# Shaping an antibody against a DUF7210 domain-containing protein

At the heart of our site sat an arginine, on a loop between helices of the target, a DUF7210 domain-containing protein from Fusobacteriaceae. Facing it was an antibody Fv. Every structure and outcome here came from computation, and none was checked by experiment.

The target sequence: MKKCKVKITAIEYKGKIYKPGEIIQLDDKDAEDLIKSDFVTEIKSQFQEEKTPEELAFEKRRKELDDLNISELKEIAEDMDLELKVTRKAEIIEVIIEAEDEL

The starting antibody: VH: QVQLVQSGAEVKKPGSSVKVSCKASGYTFENYYFEWVRQAPGQGLEWMGIIDPSGVLKDYNQRFKGRVTITADESTSTAYMELSSLRSEDTAVYYCARSLTGGGGYFDLWGQGTLVTVSS VL: DIVMTQTPLSLSVTPGQPASISCRSSQSLLYSNGKTLLHWYLQKPGQSPQLLIYEVSNRFSGVPDRFSGSGSGTDFTLKISRVEAEDVGVYYCMQTRSSPVTFGQGTKLEIK

Backbone model:
Amino acid sequence: MKKCKVKITAIEYKGKIYKPGEIIQLDDKDAEDLIKSDFVTEIKSQFQEEKTPEELAFEKRRKELDDLNISELKEIAEDMDLELKVTRKAEIIEVIIEAEDEL
Amino acid sequence: QVQLVQSGAEVKKPGSSVKVSCKASGYTFENYYFEWVRQAPGQGLEWMGIIDPSGVLKDYNQRFKGRVTITADESTSTAYMELSSLRSEDTAVYYCARSLTGGGGYFDLWGQGTLVTVSS
Amino acid sequence: DIVMTQTPLSLSVTPGQPASISCRSSQSLLYSNGKTLLHWYLQKPGQSPQLLIYEVSNRFSGVPDRFSGSGSGTDFTLKISRVEAEDVGVYYCMQTRSSPVTFGQGTKLEIK
């Protein structure tokens, strides 16, 4: 199954009509045919695959760290004996996550 | 009232230093970086550096090659920018601004600007 | 450094007419969290810059809806659907994707 976006012509597929701009899930062969004929564009998003437990753990940790202020993040880095060479919060979070993953 | 208030205009000789202050009021100080930008007469905007509200984490535009020092005093909600070894081309309006620590880095509040004139 | 290039550098517009300003970056401004870190400022004569648009298309609080931003990657546009006398000043794009923070050269908007 592949996710595709209907281009400019409506498509009837398995008893349902999909209008231009709508998302349609196609069997692999049907997707190949319709992409080749330029009726749909395949959506190759980073969200097409289910996230692994490891990826979900990183997302959860990133969200936890994002809820902290800069002072709290600096304390975490200090407790890990990390020298922060970055200033912006998003960069600090990535440095911490990288260090935690190396344990 | 949410504001950034800067120190007054200064006239300096080449080779000297200037220190501009920027006092924050009316908002939660620890949620925002201080950023410094200058503008030469009739010219565009030039970013100088950033400091976190506690005064520990800093980054500078390498163009200034260690002539700029940015500090912050959390107890007075005041940031400072010191530019040393002044040259005539350092004549500019110096702005402080803030950016939200969890945001995309855009400056949503600016000080009124401080004119620094460097002349012999 | 990411170079920001604005066009045109000067724009003269009849009141009530649209205006369009282009900003192009030397590198993609897309950040790993899916946001594109391109912002627009207006500096009115004798004033500090003021934020208009953040992260490509978000109007800052109090900014009239005649201002809109669009673009992606390296190519961005600020549009004013109907220019008013109070819109006079210099418009700057700014990127925060990478240090140092950099600005476009500015676009001076005048009323003719």

We'll mark heavy-chain residues H: and light-chain residues L:, leave target residues bare, and number each chain sequentially. That arginine was R88, and it began in a salt bridge with H:E35. Each trial made one swap in the best design so far, the parent.

## Trial 1: H:Y33->D

Relative to the parent, H:Y33->D made the antibody a poorer predicted binder. This CDR-H1 tyrosine had rested against T87 and R88 while hydrogen bonding to the backbone of T87 and K89. With aspartate, the antibody could not be placed reliably. A negative charge near R88 was apparently no substitute for the ring and its hydroxyl.

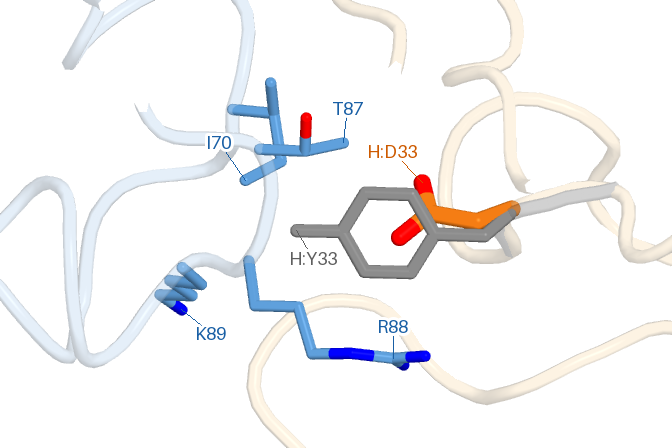
H:Y33->D is laid onto the parent's pose near I70, T87, R88 and K89, with the old side chain gray, the new one orange and the target's residues blue. These views use one predicted model apiece and draw its polar contacts as dashes; only those that persist from model to model count as bonds in the text.

## Trial 2: H:G102->D

Predicted binding strength for the H:G102->D variant was higher than for the parent. The glycine, in CDR-H3, had only grazed K89, whereas aspartate formed a salt bridge with it, the likely source of the gain. Elsewhere, H:Y33 picked up I70, and E94 gained packing from L:Y31 and a hydrogen bond from L:S32. This variant became the parent.

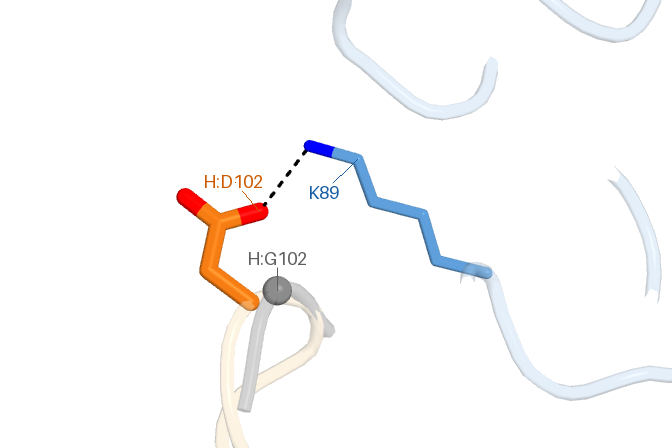
H:G102->D appears beside K89, with the old binder laid onto the new pose.

## Trial 3: H:Y33->S

Modelled engagement of the target by the H:Y33->S variant waned sharply. The tyrosine had been covering I70, T87 and R88 while bonding to the target's backbone, and without it no trustworthy pose emerged. Serine kept a hydroxyl, but presumably on too short a side chain to do either job.

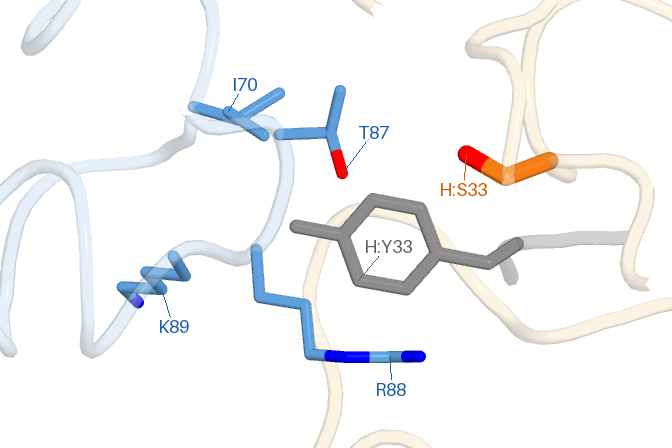
H:Y33->S is shown with I70, T87, R88 and K89.

## Trial 4: H:L57->S

The H:L57->S variant's computed affinity decreased. In CDR-H2, leucine had leaned on K74 and T87. Serine still touched T87 and added hydrogen bonds to it and to the V86 backbone, but gave up K74.

Further away, H:S54 lost its bond to K74, H:T101 left I70, L:Y31 left E94, and H:D59 came near the like-charged E91. The new hydrogen bonds seemingly could not repay those costs.

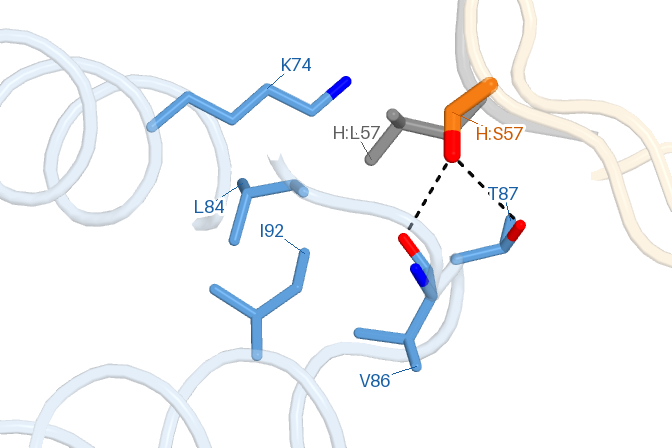
H:L57->S sits among K74, L84, V86, T87 and I92.

## Trial 5: H:K58->L

In this antibody, H:K58->L reduced predicted binding. This CDR-H2 position hydrogen bonded to T87 through its own backbone, and did so with either side chain. The contacts therefore left the decline unexplained.

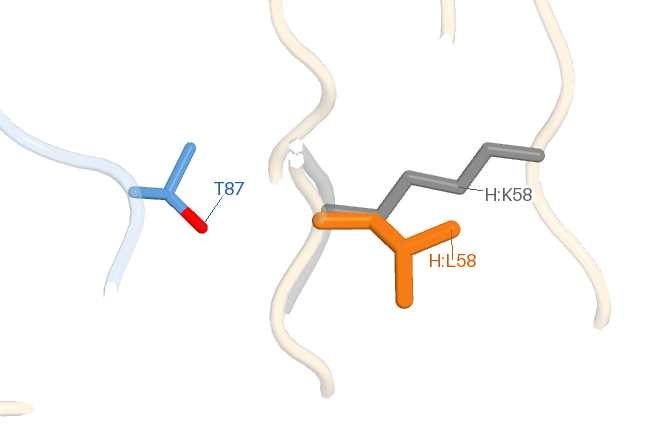
H:K58->L is drawn next to T87.

## Trial 6: H:T101->L

Compared with the parent, H:T101->L gave a poorer binder in the prediction. Both threonine and leucine lay against I70 from CDR-H3, so the contacts offered no clear cause. A larger, greasier side chain was not automatically a better partner for an isoleucine.

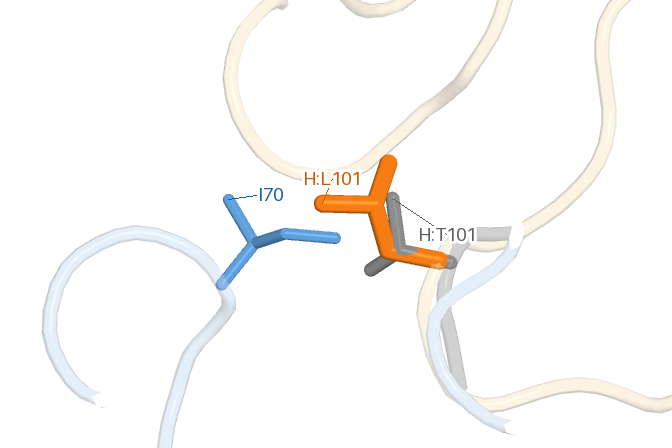
H:T101->L is shown alongside I70.

## Trial 7: H:D102->L

Computed binding strength for the H:D102->L variant was far lower than for the parent. The swap removed the carboxylate that paired with K89, and no dependable pose remained. Aspartate had now outranked both glycine and leucine, suggesting that this spot rewarded charge pairing more than simply filling space.

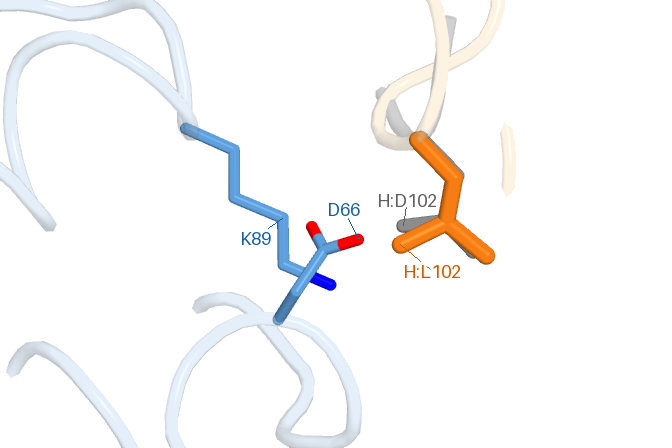
H:D102->L appears with D66 and K89.

## Trial 8: H:Y33->N

Predicted engagement of the target by the H:Y33->N variant waned. In place of tyrosine's packing and bonds to the target's backbone, asparagine merely brushed T87, and the antibody shifted. L:N33 gained a hydrogen bond to D66, but H:D59 approached the like-charged E91, H:S54 released K74, and L:Y31 and L:S32 lost E94. The small amide probably could not anchor the loop as the ring had.

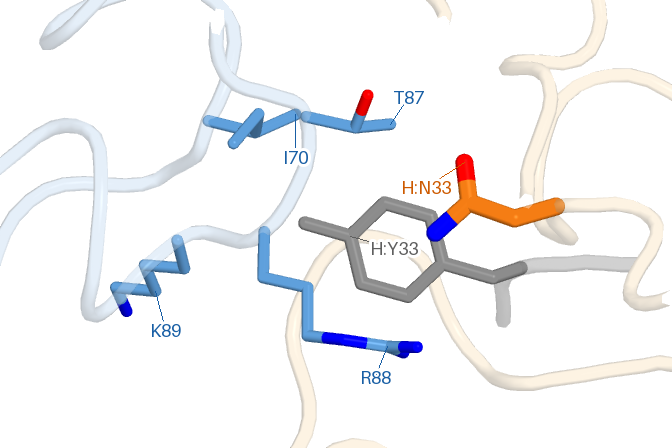
H:Y33->N is seen against I70, T87, R88 and K89.

## Trial 9: H:S54->R

The H:S54->R variant's expected affinity decreased steeply. This CDR-H2 serine had hydrogen bonded to K74, the lysine also held by H:D52. With arginine, the arrangement of the complex became uncertain. A long, positive side chain beside a lysine plausibly brought both crowding and repulsion.

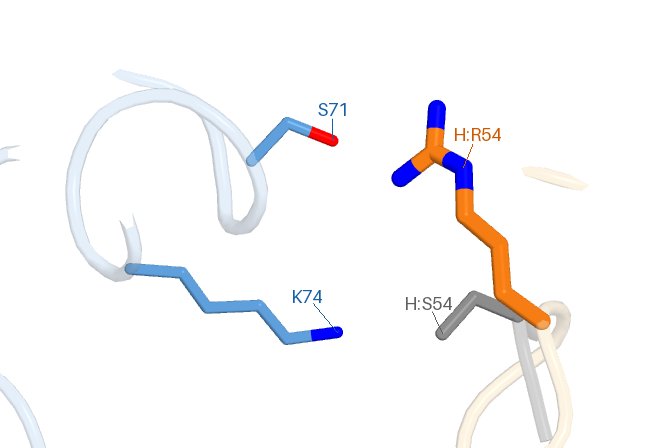
H:S54->R is laid onto the parent's pose near S71 and K74.

## Trial 10: H:Y33->D

In the parent carrying H:D102, H:Y33->D greatly reduced modelled binding. The ring that had met I70, T87 and R88 was gone, along with tyrosine's hydrogen bonds, and again no reliable pose was found. Having an acidic partner available for K89 evidently did not make the tyrosine dispensable.

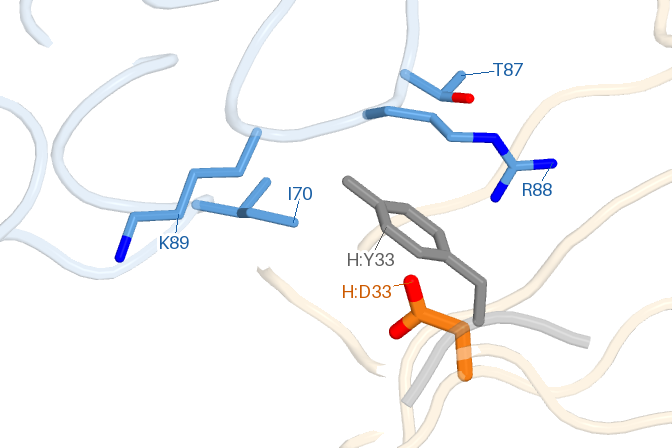
H:Y33->D is shown with I70, T87, R88 and K89.

## Trial 11: L:S32->E

Relative to the parent, L:S32->E made the antibody a better predicted binder. Over in CDR-L1, serine had hydrogen bonded to E94, while glutamate simply lay against it. You would normally expect neighbouring acids to repel, and this change of contact did not explain the gain. The variant became the new parent.

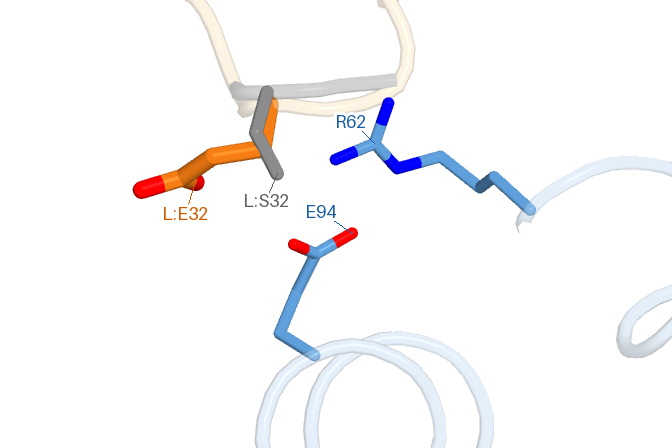
L:S32->E appears with R62 and E94.

## Trial 12: H:I50->Y

Predicted binding strength for the H:I50->Y variant fell far below the parent's. Isoleucine, in CDR-H2, had nestled against T87 and R88, and tyrosine left the antibody without a convincing placement. Since H:Y33 already pressed on those same residues, there may have been no room for another ring.

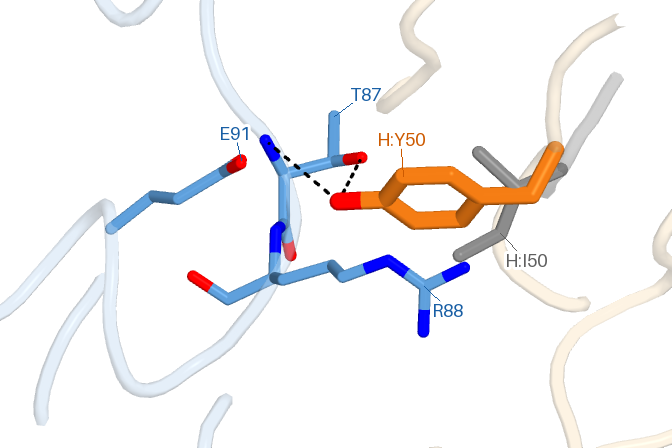
H:I50->Y is drawn near T87, R88 and E91.

## Trial 13: H:Y33->R

Computed engagement of the target by the H:Y33->R variant waned dramatically. Tyrosine had fitted against I70, T87 and R88, but arginine yielded no credible pose. It had the length that the other replacements lacked, so reach alone seemed insufficient. It had no aromatic ring, and its charge may also have been unwelcome beside R88 and K89.

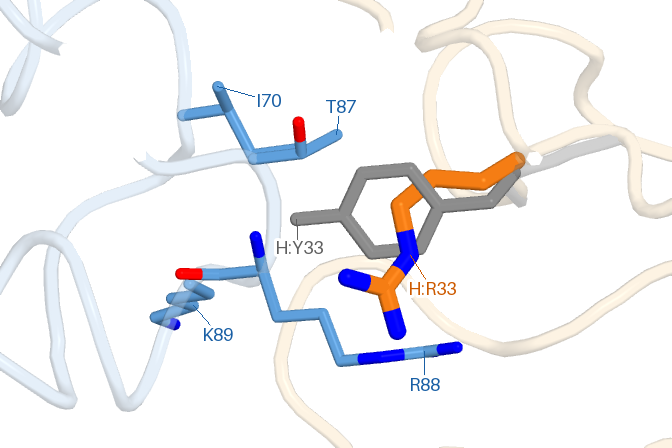
H:Y33->R is laid onto the parent's pose beside I70, T87, R88 and K89.

## Trial 14: L:Y31->H

The L:Y31->H variant's predicted affinity increased. Histidine preserved this CDR-L1 position's packing against A90 and E94 and added a hydrogen bond to E91. In CDR-L3, L:R97 also gained a salt bridge to E91, although L:E32 now had its charge close to that of E94.

The smaller ring, with nitrogens able to donate hydrogen bonds, probably suited this acidic stretch of helix. The swap was carried forward.

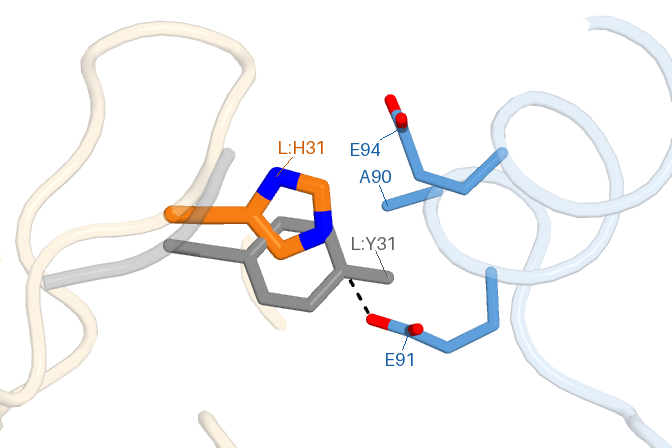
L:Y31->H is shown with A90, E91 and E94.

## Trial 15: H:I50->D

In this antibody, H:I50->D severely reduced expected binding. Aspartate traded isoleucine's packing for a hydrogen bond to T87 and a salt bridge with R88. Meanwhile, H:K58 lost its backbone bond to T87, H:T101 lost I70, and H:D102 came close to the like-charged D66.

Burying a carboxylate means stripping away its water, and R88 already had a partner in H:E35. Taken with the tyrosine result, this suggested a position suited to a nonpolar side chain of moderate size.

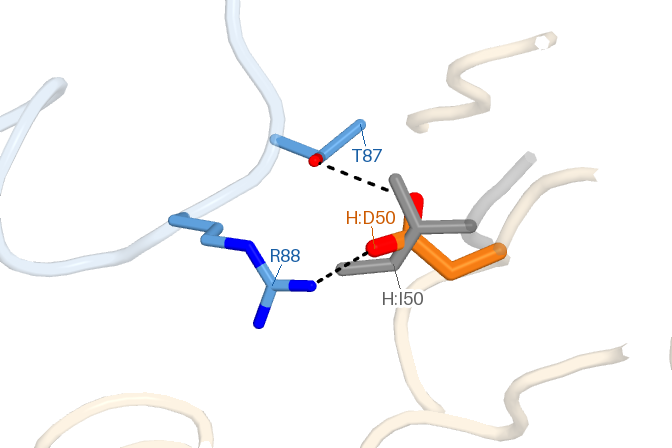
H:I50->D sits beside T87 and R88.

## Trial 16: L:N33->P

Against the parent, L:N33->P produced a far poorer predicted binder. Asparagine had made only glancing contact with R62 and A90. Proline met E59 in a shifted pose, where H:Y33 lost I70 and L:H31 lost both its bond to E91 and its packing against E94. Proline restricts the backbone, so it may have reshaped CDR-L1.

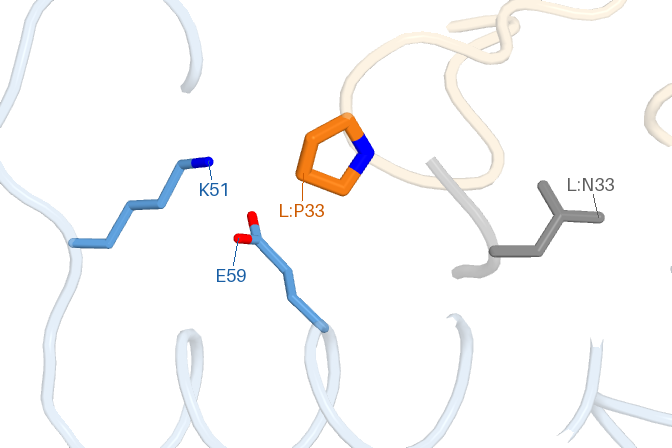
L:N33->P appears near K51 and E59, with the old binder laid onto the new pose.

## H:G102->D + L:S32->E + L:Y31->H

The best design overall was the variant from trial 14, carrying H:G102->D + L:S32->E + L:Y31->H. Its predicted binding was far better than the starting antibody's, and its interface was modelled with confidence.

Its sequence: VH: QVQLVQSGAEVKKPGSSVKVSCKASGYTFENYYFEWVRQAPGQGLEWMGIIDPSGVLKDYNQRFKGRVTITADESTSTAYMELSSLRSEDTAVYYCARSLTDGGGYFDLWGQGTLVTVSS VL: DIVMTQTPLSLSVTPGQPASISCRSSQSLLHENGKTLLHWYLQKPGQSPQLLIYEVSNRFSGVPDRFSGSGSGTDFTLKISRVEAEDVGVYYCMQTRSSPVTFGQGTKLEIK

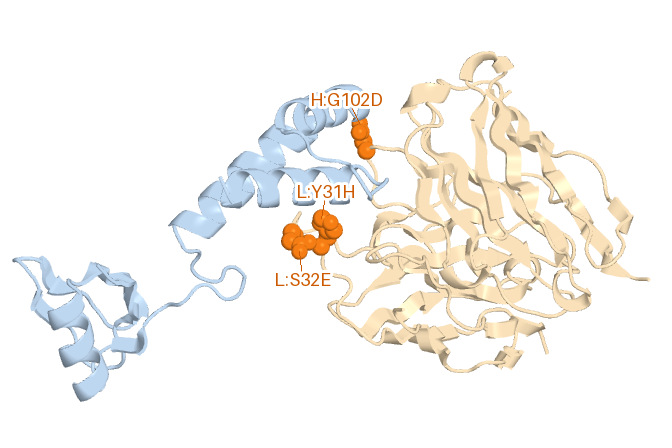
The whole final complex shows the target in pale blue and the binder in pale orange, with side chains that differ from the start as orange spheres.

So what did this target want? Around T87 and R88, the predictions favored tyrosine at H:33, combining packing with hydrogen bonds to the target's backbone, and a compact hydrophobe at H:50, with H:E35 supplying the countercharge. The target's lysines had acidic partners too, H:D52 for K74 and H:D102 for K89. Around them, small polar H:S54, hydrophobic H:L57, H:K58 and H:T101 each outranked the one alternative tried.

On the light chain, the predictions favored histidine at L:31, which joined L:R97 in holding E91. They also favored glutamate at L:32, whose backbone hydrogen bonded to R62 in the final complex, despite the nearby charge of E94.

They disfavored every tested replacement of H:Y33, a ring or an acid at H:50, arginine facing K74, leucine facing K89, and proline at L:33. And they cautioned against judging a swap by its new polar bonds, which could come at the expense of packing and of contacts elsewhere.